User: The target is the citrate lyase acyl carrier protein from Bacillota.

Target sequence: MEIKKAAVAGTMESSDVYVEIKPASDIAVQIESVVAQQFGEEIERVVRQVLEENGVKGAHVSLNDKGAVECVIRARVETAIRRGEGERDQ

Starting minibinder sequence: NFTKEDARFLLELLAKPDMALFGVVYELYRRKGLSPDASEAKGEEIAKKYGSAEVFKAAARKALQ

Here is the predicted structure of the unmutated complex.
């Protein structure tokens, strides 16, 4: 799957995460989180896992996490990927 | 709007640690074959309607009685 355009998902609200994704030739993940010192590595692992599961080989992904649990992070990243691919009716 | 089967599924997931109403509803609709966009919209709708997992759990348990 190829990221073709910049896209966003999620919100800046409490217990949510705001995700931005952009086209790139490599994978780079930047995380800003209220729990970054304790959980930053785990959040990054989840993000990279979602990217791999969707076959994304090039993207710059930024997260602003306000305390989202893993299932929320996965949902927002997956949605951002789909939007960045471009809307397809398939 | 949920069938009893769907309500049981959501309650089962919400019984696990570190689960949020938005996320479990998103997963439910992804499993039903909806796109990420459509599943996100459903998750947001339901999370807004109930406000919290605890309010949803109470309503779902009552409906299953």
């Amino acid at each position: 799957m190829e990221i073709k355009k910049a896209a966003v998902a999620g919100t800046m609200e409490s217990s949510d995460v705001y995700v931005e994704i952009k086209p790139a030739s490599d994978i780079a993940v930047q995380i800003e989180s209220v729990v970054a010192q304790q959980f930053g590595e785990e959040i990054e692992r989840v993000v990279r896992q979602v990217l791999e599961e969707n076959g994304v080989k090039g993207a710059h992904v930024s997260l602003n996490d306000k305390g989202a649990v893993e299932c929320v992070i996965r949902a927002r990243v997956e949605t951002a990927i789909r939007r960045g691919e471009g809307e397809r009716d398939q | 709007n949920f069938t009893k089967e769907d309500a049981r599924f959501l309650l089962e997931l919400l019984a696990k640690p570190d689960m949020a109403l938005f996320g479990v509803v998103y997963e439910l609709y992804r499993r039903k074959g909806l796109s990420p966009d459509a599943s996100e919209a459903k998750g947001e709708e339901i999370a807004k309607k109930y406000g919290s997992a605890e309010v949803f759990k109470a309503a779902a348990r009552k409906a299953l009685q």

Expert: All structures and binding effects here are computed predictions, not experimental measurements.

User: The first round is Y26I. Is my colleague right that it binds more poorly than the starting sequence?

Expert: Yes, predicted binding is far weaker. Tyr26, in the binder's second helix, rests against target Ala75 and hydrogen-bonds to target Glu78. With isoleucine, no reliable bound arrangement emerges, plausibly because it has neither the ring's reach nor the hydroxyl. The starting design remains the parent sequence.

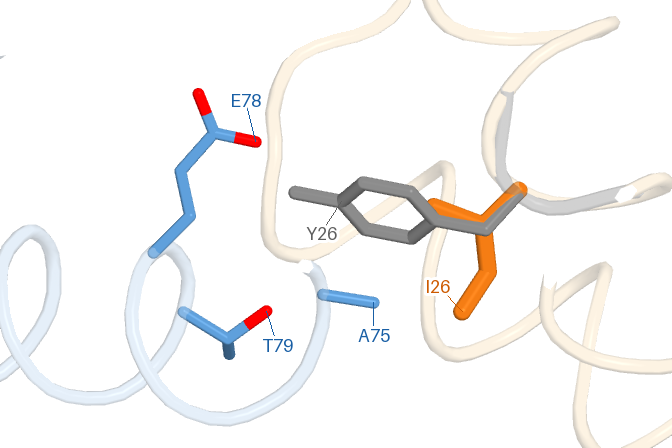
Y26I overlaid on the earlier pose near target Ala75, Glu78 and Thr79, with the old side chain gray, the new one orange and target residues blue. These views use one predicted model apiece and draw its polar contacts as dashes; the text follows the consensus of the predictions, so the two can differ.

User: Can I order A20L without worrying about losing binding?

Expert: No, binding is expected to drop sharply. Ala20, in a binder loop, just grazes target Val69, Cys71 and Val72. Leucine might seem to suit those nonpolar neighbors, but the variant cannot be placed with confidence, perhaps for lack of room. Ala20 stays.

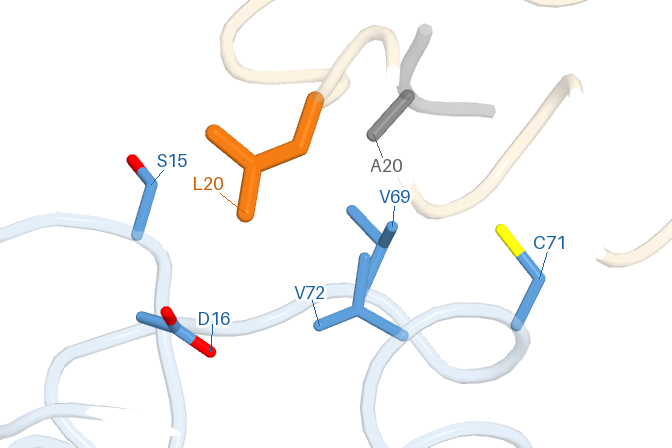
A20L beside target Val69, Cys71 and Val72.

User: Does G23A with R30K leave binding unchanged?

Expert: No, predicted binding falls steeply. In the binder's second helix, Gly23 brushes target Cys71 and Val72, while Arg30 forms a salt bridge with target Glu78. The double mutant has no dependable pose and is set aside. An added methyl could crowd the target, or lysine could pair less well, but this round cannot separate the two.

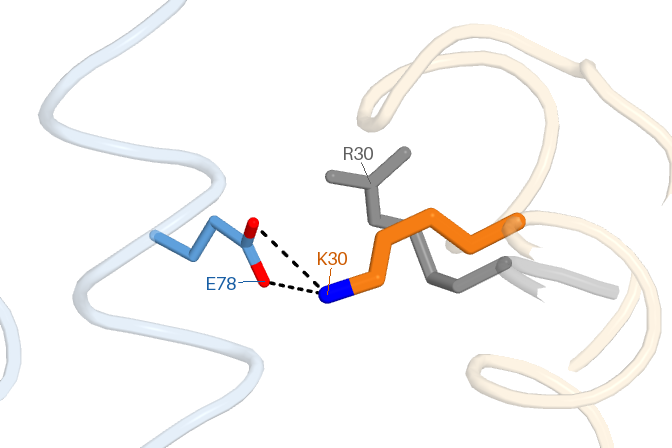
R30K with target Glu78.

User: Is the binder worse after E40D than the parent sequence is?

Expert: No, it is predicted to bind better. Glu40, in the binder's third helix, forms salt bridges with target Arg76 and Arg83 and lies against target Thr79. Aspartate keeps all of this, and the backbone of binder Pro36 gains a hydrogen bond to target Thr79. The shorter acid may draw the helix closer. E40D joins the parent sequence.

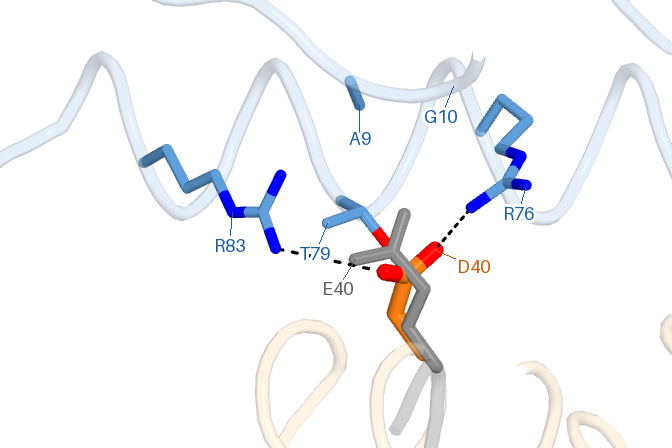
E40D among target Arg76, Thr79 and Arg83.

User: My colleague thinks P36L weakens binding. Is that true?

Expert: Yes, the predicted loss is large. Pro36, in the binder's third helix, nestles against target Glu78 and Arg82, besides making that new backbone bond. Leucine leaves the docking uncertain, which suggests that proline's compact, rigid ring helps this end of the helix fit. Pro36 is kept.

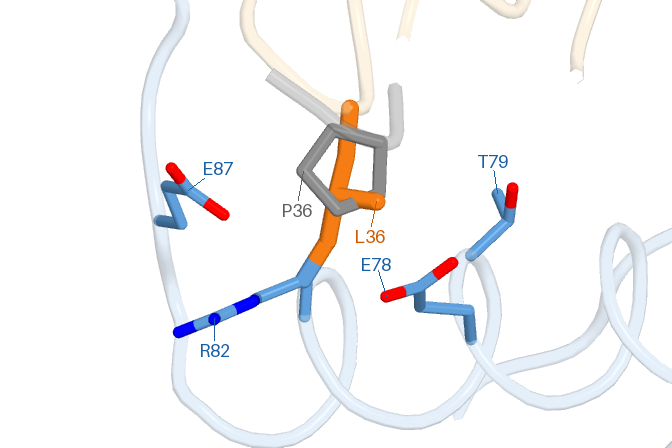
P36L near target Glu78, Thr79 and Arg82.

User: Can I order M19V without risking binding?

Expert: No, binding is predicted to drop. Met19 reaches from the binder's loop to press against target Cys71, whereas valine only skims target Val69 and Cys71. Valine is still hydrophobic but is probably too short to span the gap, so Met19 stays.

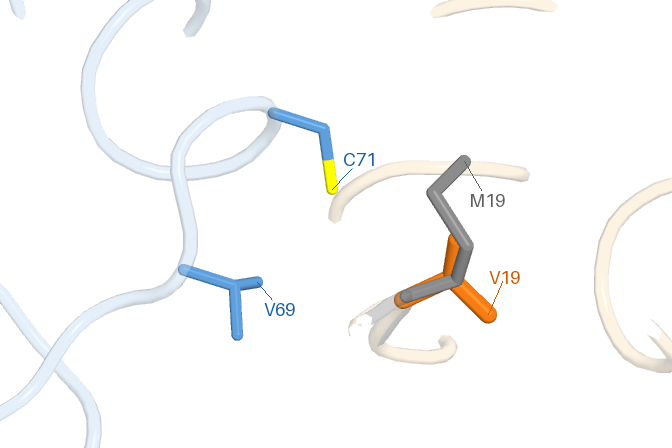
M19V beside target Val69 and Cys71.

User: Does binding stay the same with R30Y and E44R together?

Expert: No, computed binding goes down a long way. Binder Arg30 pairs with target Glu78, and Glu44, in the binder's third helix, lies along target Arg76 in a salt bridge. The variant finds no convincing pose and is dropped. Tyrosine removes a complementary charge and arginine would face a like one, so either mutation could be responsible.

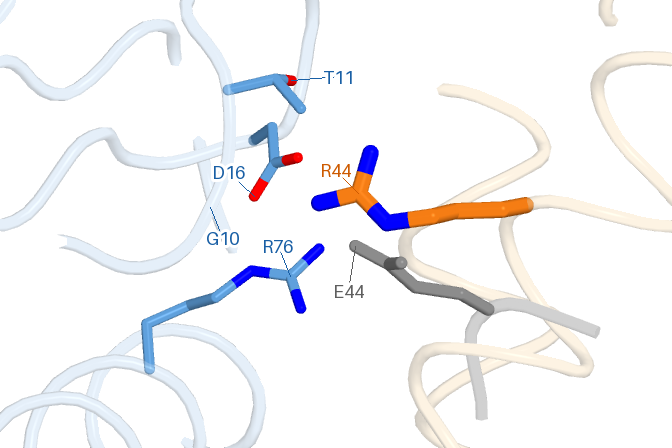
E44R near target Thr11, Asp16 and Arg76.

User: Is the binder worse than the parent sequence after F22Y and D40Q?

Expert: Yes, far worse in the prediction. Phe22, in the binder's second helix, sits on target Val72, Ala75 and Arg76, while binder Asp40 bridges target Arg76 and Arg83. With both changed, no trustworthy complex appears. The added hydroxyl may be hard to bury, and neutral glutamine cannot form salt bridges, but their effects are not separated. Neither is kept.

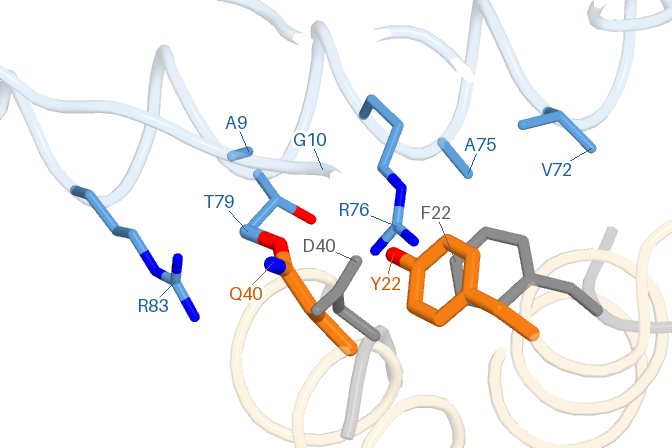
F22Y and D40Q with target Val72, Ala75, Arg76, Thr79 and Arg83.

User: A20L comes up again, now on the parent sequence carrying E40D. My colleague expects poorer binding. Do you agree?

Expert: Yes, modelled binding is again much poorer. Binder Ala20 still lightly touches target Val69, Cys71 and Val72, and leucine again leaves the binder without a settled position. The same result on both backgrounds strengthens the inference that leucine fits this loop badly. The parent sequence stands.

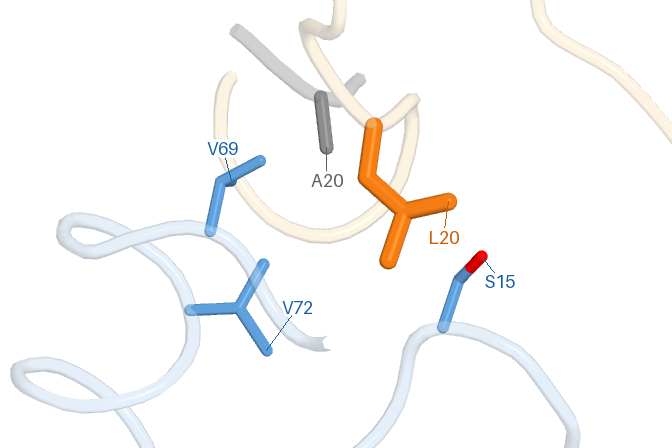
A20L near target Ser15, Val69 and Val72.

User: Could I order F22A with Y26F and count on keeping binding?

Expert: No, a severe drop is predicted. Alanine removes the binder ring that covers target Val72, Ala75 and Arg76, and phenylalanine removes the hydroxyl that bonds to target Glu78. The pair yields no reliable pose and is discarded. Because the mutations come together, the value of the hydroxyl alone remains unknown.

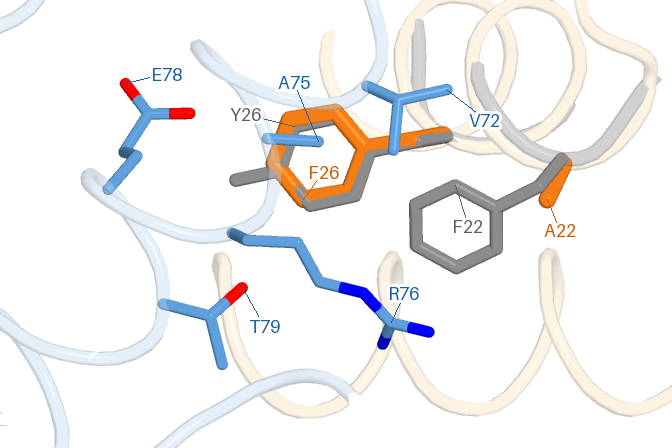
F22A and Y26F overlaid on the earlier pose, with target Val72, Ala75, Arg76 and Glu78.

User: Does E44K leave binding unchanged?

Expert: No, predicted binding goes down sharply. Binder Glu44 pairs with target Arg76, but with lysine the binder adopts a different pose. There Lys44 forms a salt bridge with target Glu87 while sitting near the like charge of target Arg82. The charge reversal probably disfavors the original arrangement, and the new bridge does not appear to compensate. E44K is left out.

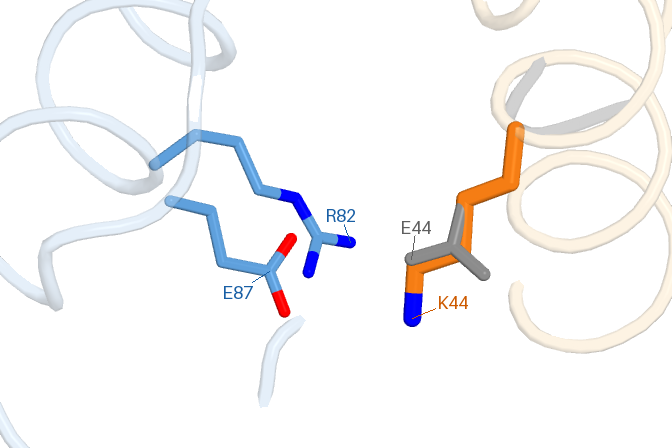
E44K with target Arg82 and Glu87, the old binder overlaid on the new pose.

User: Do A20G and D40T make a worse binder than the parent sequence?

Expert: Yes, it is predicted to bind much worse. Glycine takes away the binder methyl near target Val69, Cys71 and Val72 and may loosen the loop. Threonine lacks the charge that pairs with target Arg76 and Arg83. Either could explain why the variant has no well-defined placement, and neither goes forward.

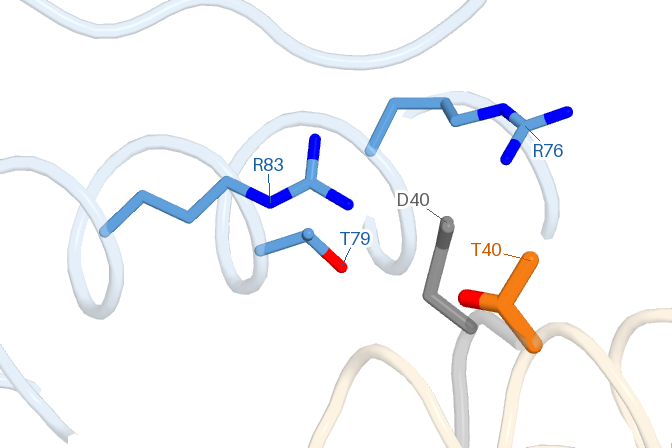
D40T among target Arg76, Thr79 and Arg83.

User: My colleague suspects that D18L with R30K binds more poorly than the parent sequence. What is your opinion?

Expert: The prediction agrees with your colleague, so the pair is not kept. Binder loop residue 18 only grazes target Val69 as either aspartate or leucine, and binder Lys30 preserves the salt bridge to target Glu78. These contacts do not explain the loss. Since lysine can hold the bridge here, G23A may have been the more disruptive mutation in the third round, although the parent sequence differs.

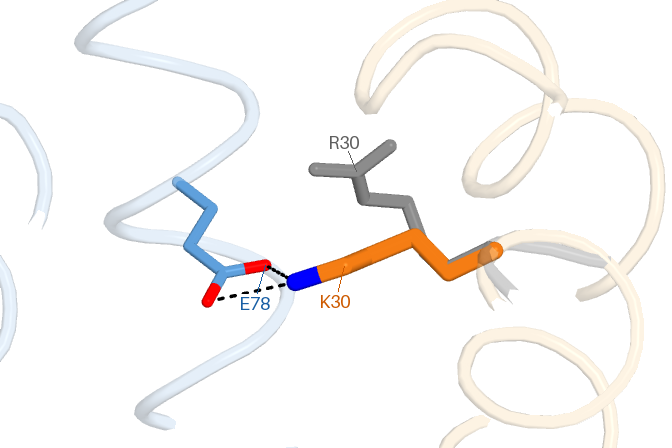
R30K beside target Glu78.

User: Can I order E27I with E44D without worrying about losing binding?

Expert: Yes, binding is predicted to improve. Glu27, in the binder's second helix, has no lasting contact with the target, while isoleucine lightly touches target Cys71. Binder Asp44 retains the salt bridge to target Arg76, though it no longer packs along that side chain. The gain could come from a more nonpolar edge, the shorter acid, or both. Both mutations enter the parent sequence.

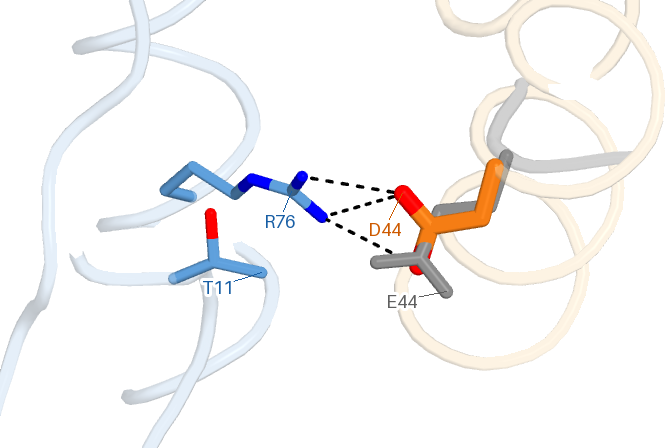
E44D with target Thr11 and Arg76.

User: Is binding unaffected by M19D?

Expert: No, modelled binding falls greatly. Binder Met19 leans on target Cys71, but aspartate makes no consistent target contact. Binder Asp37 gains packing against target Arg83, apparently too little to compensate. Together with M19V, this suggests that position 19 needs both length and nonpolar character. Methionine stays.

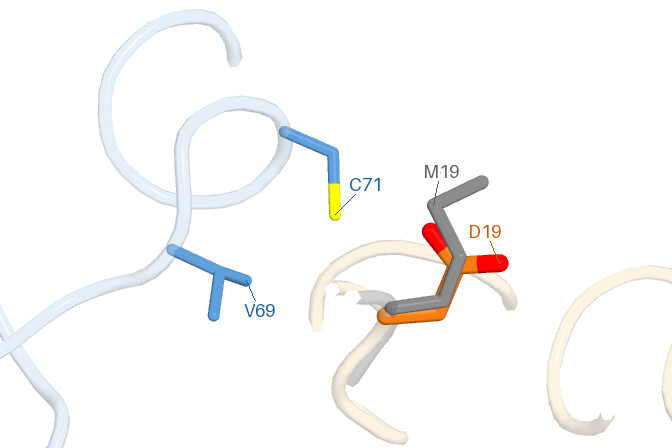
M19D near target Val69 and Cys71.

User: Is the binder worse after F22V than the parent sequence is?

Expert: Yes, its predicted binding is far worse. Binder Phe22 spreads across target Val72, Ala75 and Arg76, and with valine the complex cannot be modelled confidently. This round changes position 22 alone, and it suggests that a small hydrophobic group cannot replace the broad ring. Phe22 remains.

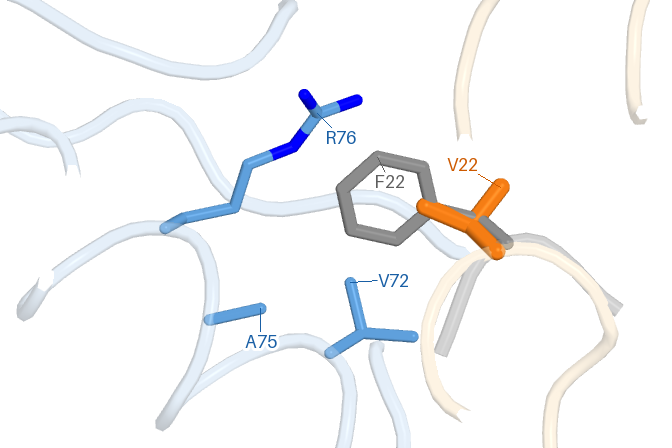
F22V overlaid on the earlier pose, with target Val72, Ala75 and Arg76.

User: Is it true, as my colleague thinks, that E5D with D37I binds more poorly than the parent sequence?

Expert: No, it is predicted to bind more strongly. Asp37, in the binder's third helix, forms a salt bridge with target Arg83, whereas isoleucine lies against target Arg82 and Arg83. Arginine's hydrocarbon stem offers a surface for such packing. Residue 5, in the binder's first helix, has no persistent target contact in either form, so D37I is the likelier cause, though no variant isolates it. Both are carried forward.

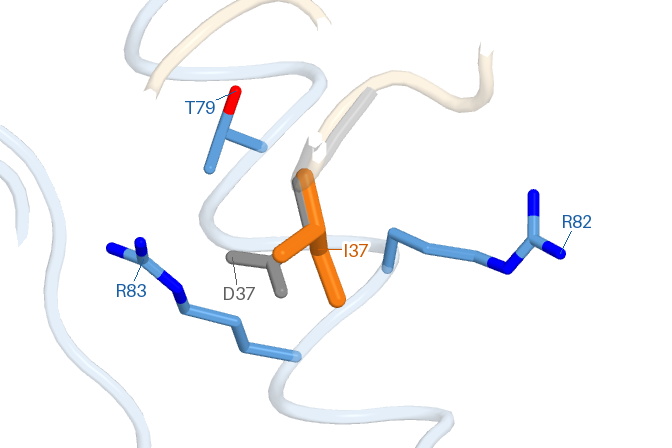
D37I beside target Thr79, Arg82 and Arg83.

User: Can I order I27H with P36K and expect binding to hold?

Expert: No, a large drop is predicted. Binder His27 loses isoleucine's light touch on target Cys71. Binder Lys36 still rests on target Glu78 and Arg82 and adds a hydrogen bond to target Asn54, but the backbone bond to target Thr79 disappears. Losing proline may be costly, as with P36L, though histidine could contribute too. Neither is adopted.

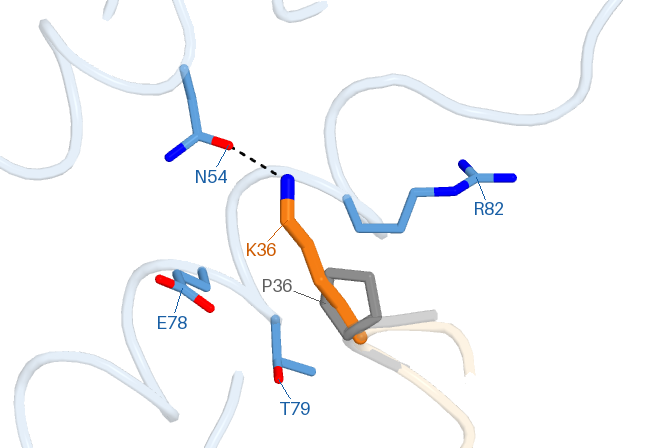
P36K with target Asn54, Glu78, Thr79 and Arg82.

User: Which design is best overall, and what does this target want from a binder?

Expert: The best carries E5D, E27I, D37I, E40D and E44D. It is predicted to bind far better than the starting design, with a confidently modelled interface.

Final sequence: NFTKDDARFLLELLAKPDMALFGVVYILYRRKGLSPIASDAKGDEIAKKYGSAEVFKAAARKALQ

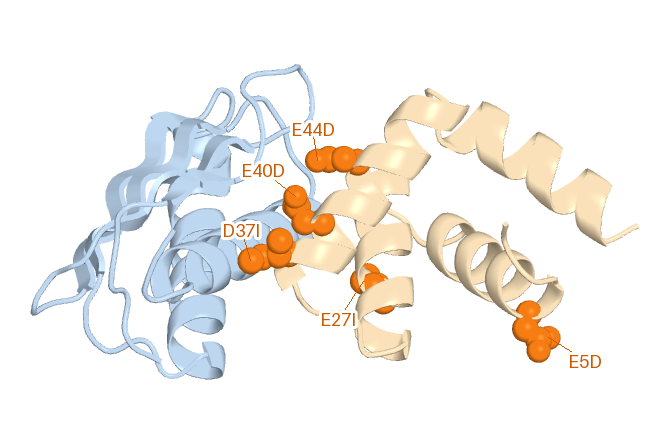
The final complex, with the target pale blue, the binder pale orange and side chains that differ from the start as orange spheres.

The predictions favor a binder that covers the target's nonpolar helical patch and complements the charges beside it. On the binder's second helix, that means aromatic Phe22 over target Val72, Ala75 and Arg76, Tyr26 reaching target Ala75 and Glu78, and positive Arg30 paired with target Glu78.

On the binder's third helix, they favor Pro36 against target Glu78, Thr79 and Arg82, a short acid at position 40 between target Arg76 and Arg83, and an acid at 44 facing target Arg76. Isoleucine appears to suit binder positions 27 and 37, although each arrives with a partner mutation. The binder's loop does best with long, nonpolar Met19 on target Cys71 and small Ala20 beside it.

In the binder, the predictions argue against trading the rings at 22 and 26 for branched aliphatic side chains, replacing Pro36, shortening Met19, putting leucine at 20 or placing a positive charge at 44. Neutralizing position 40 and enlarging Gly23 also look risky, though that evidence comes only from paired mutations.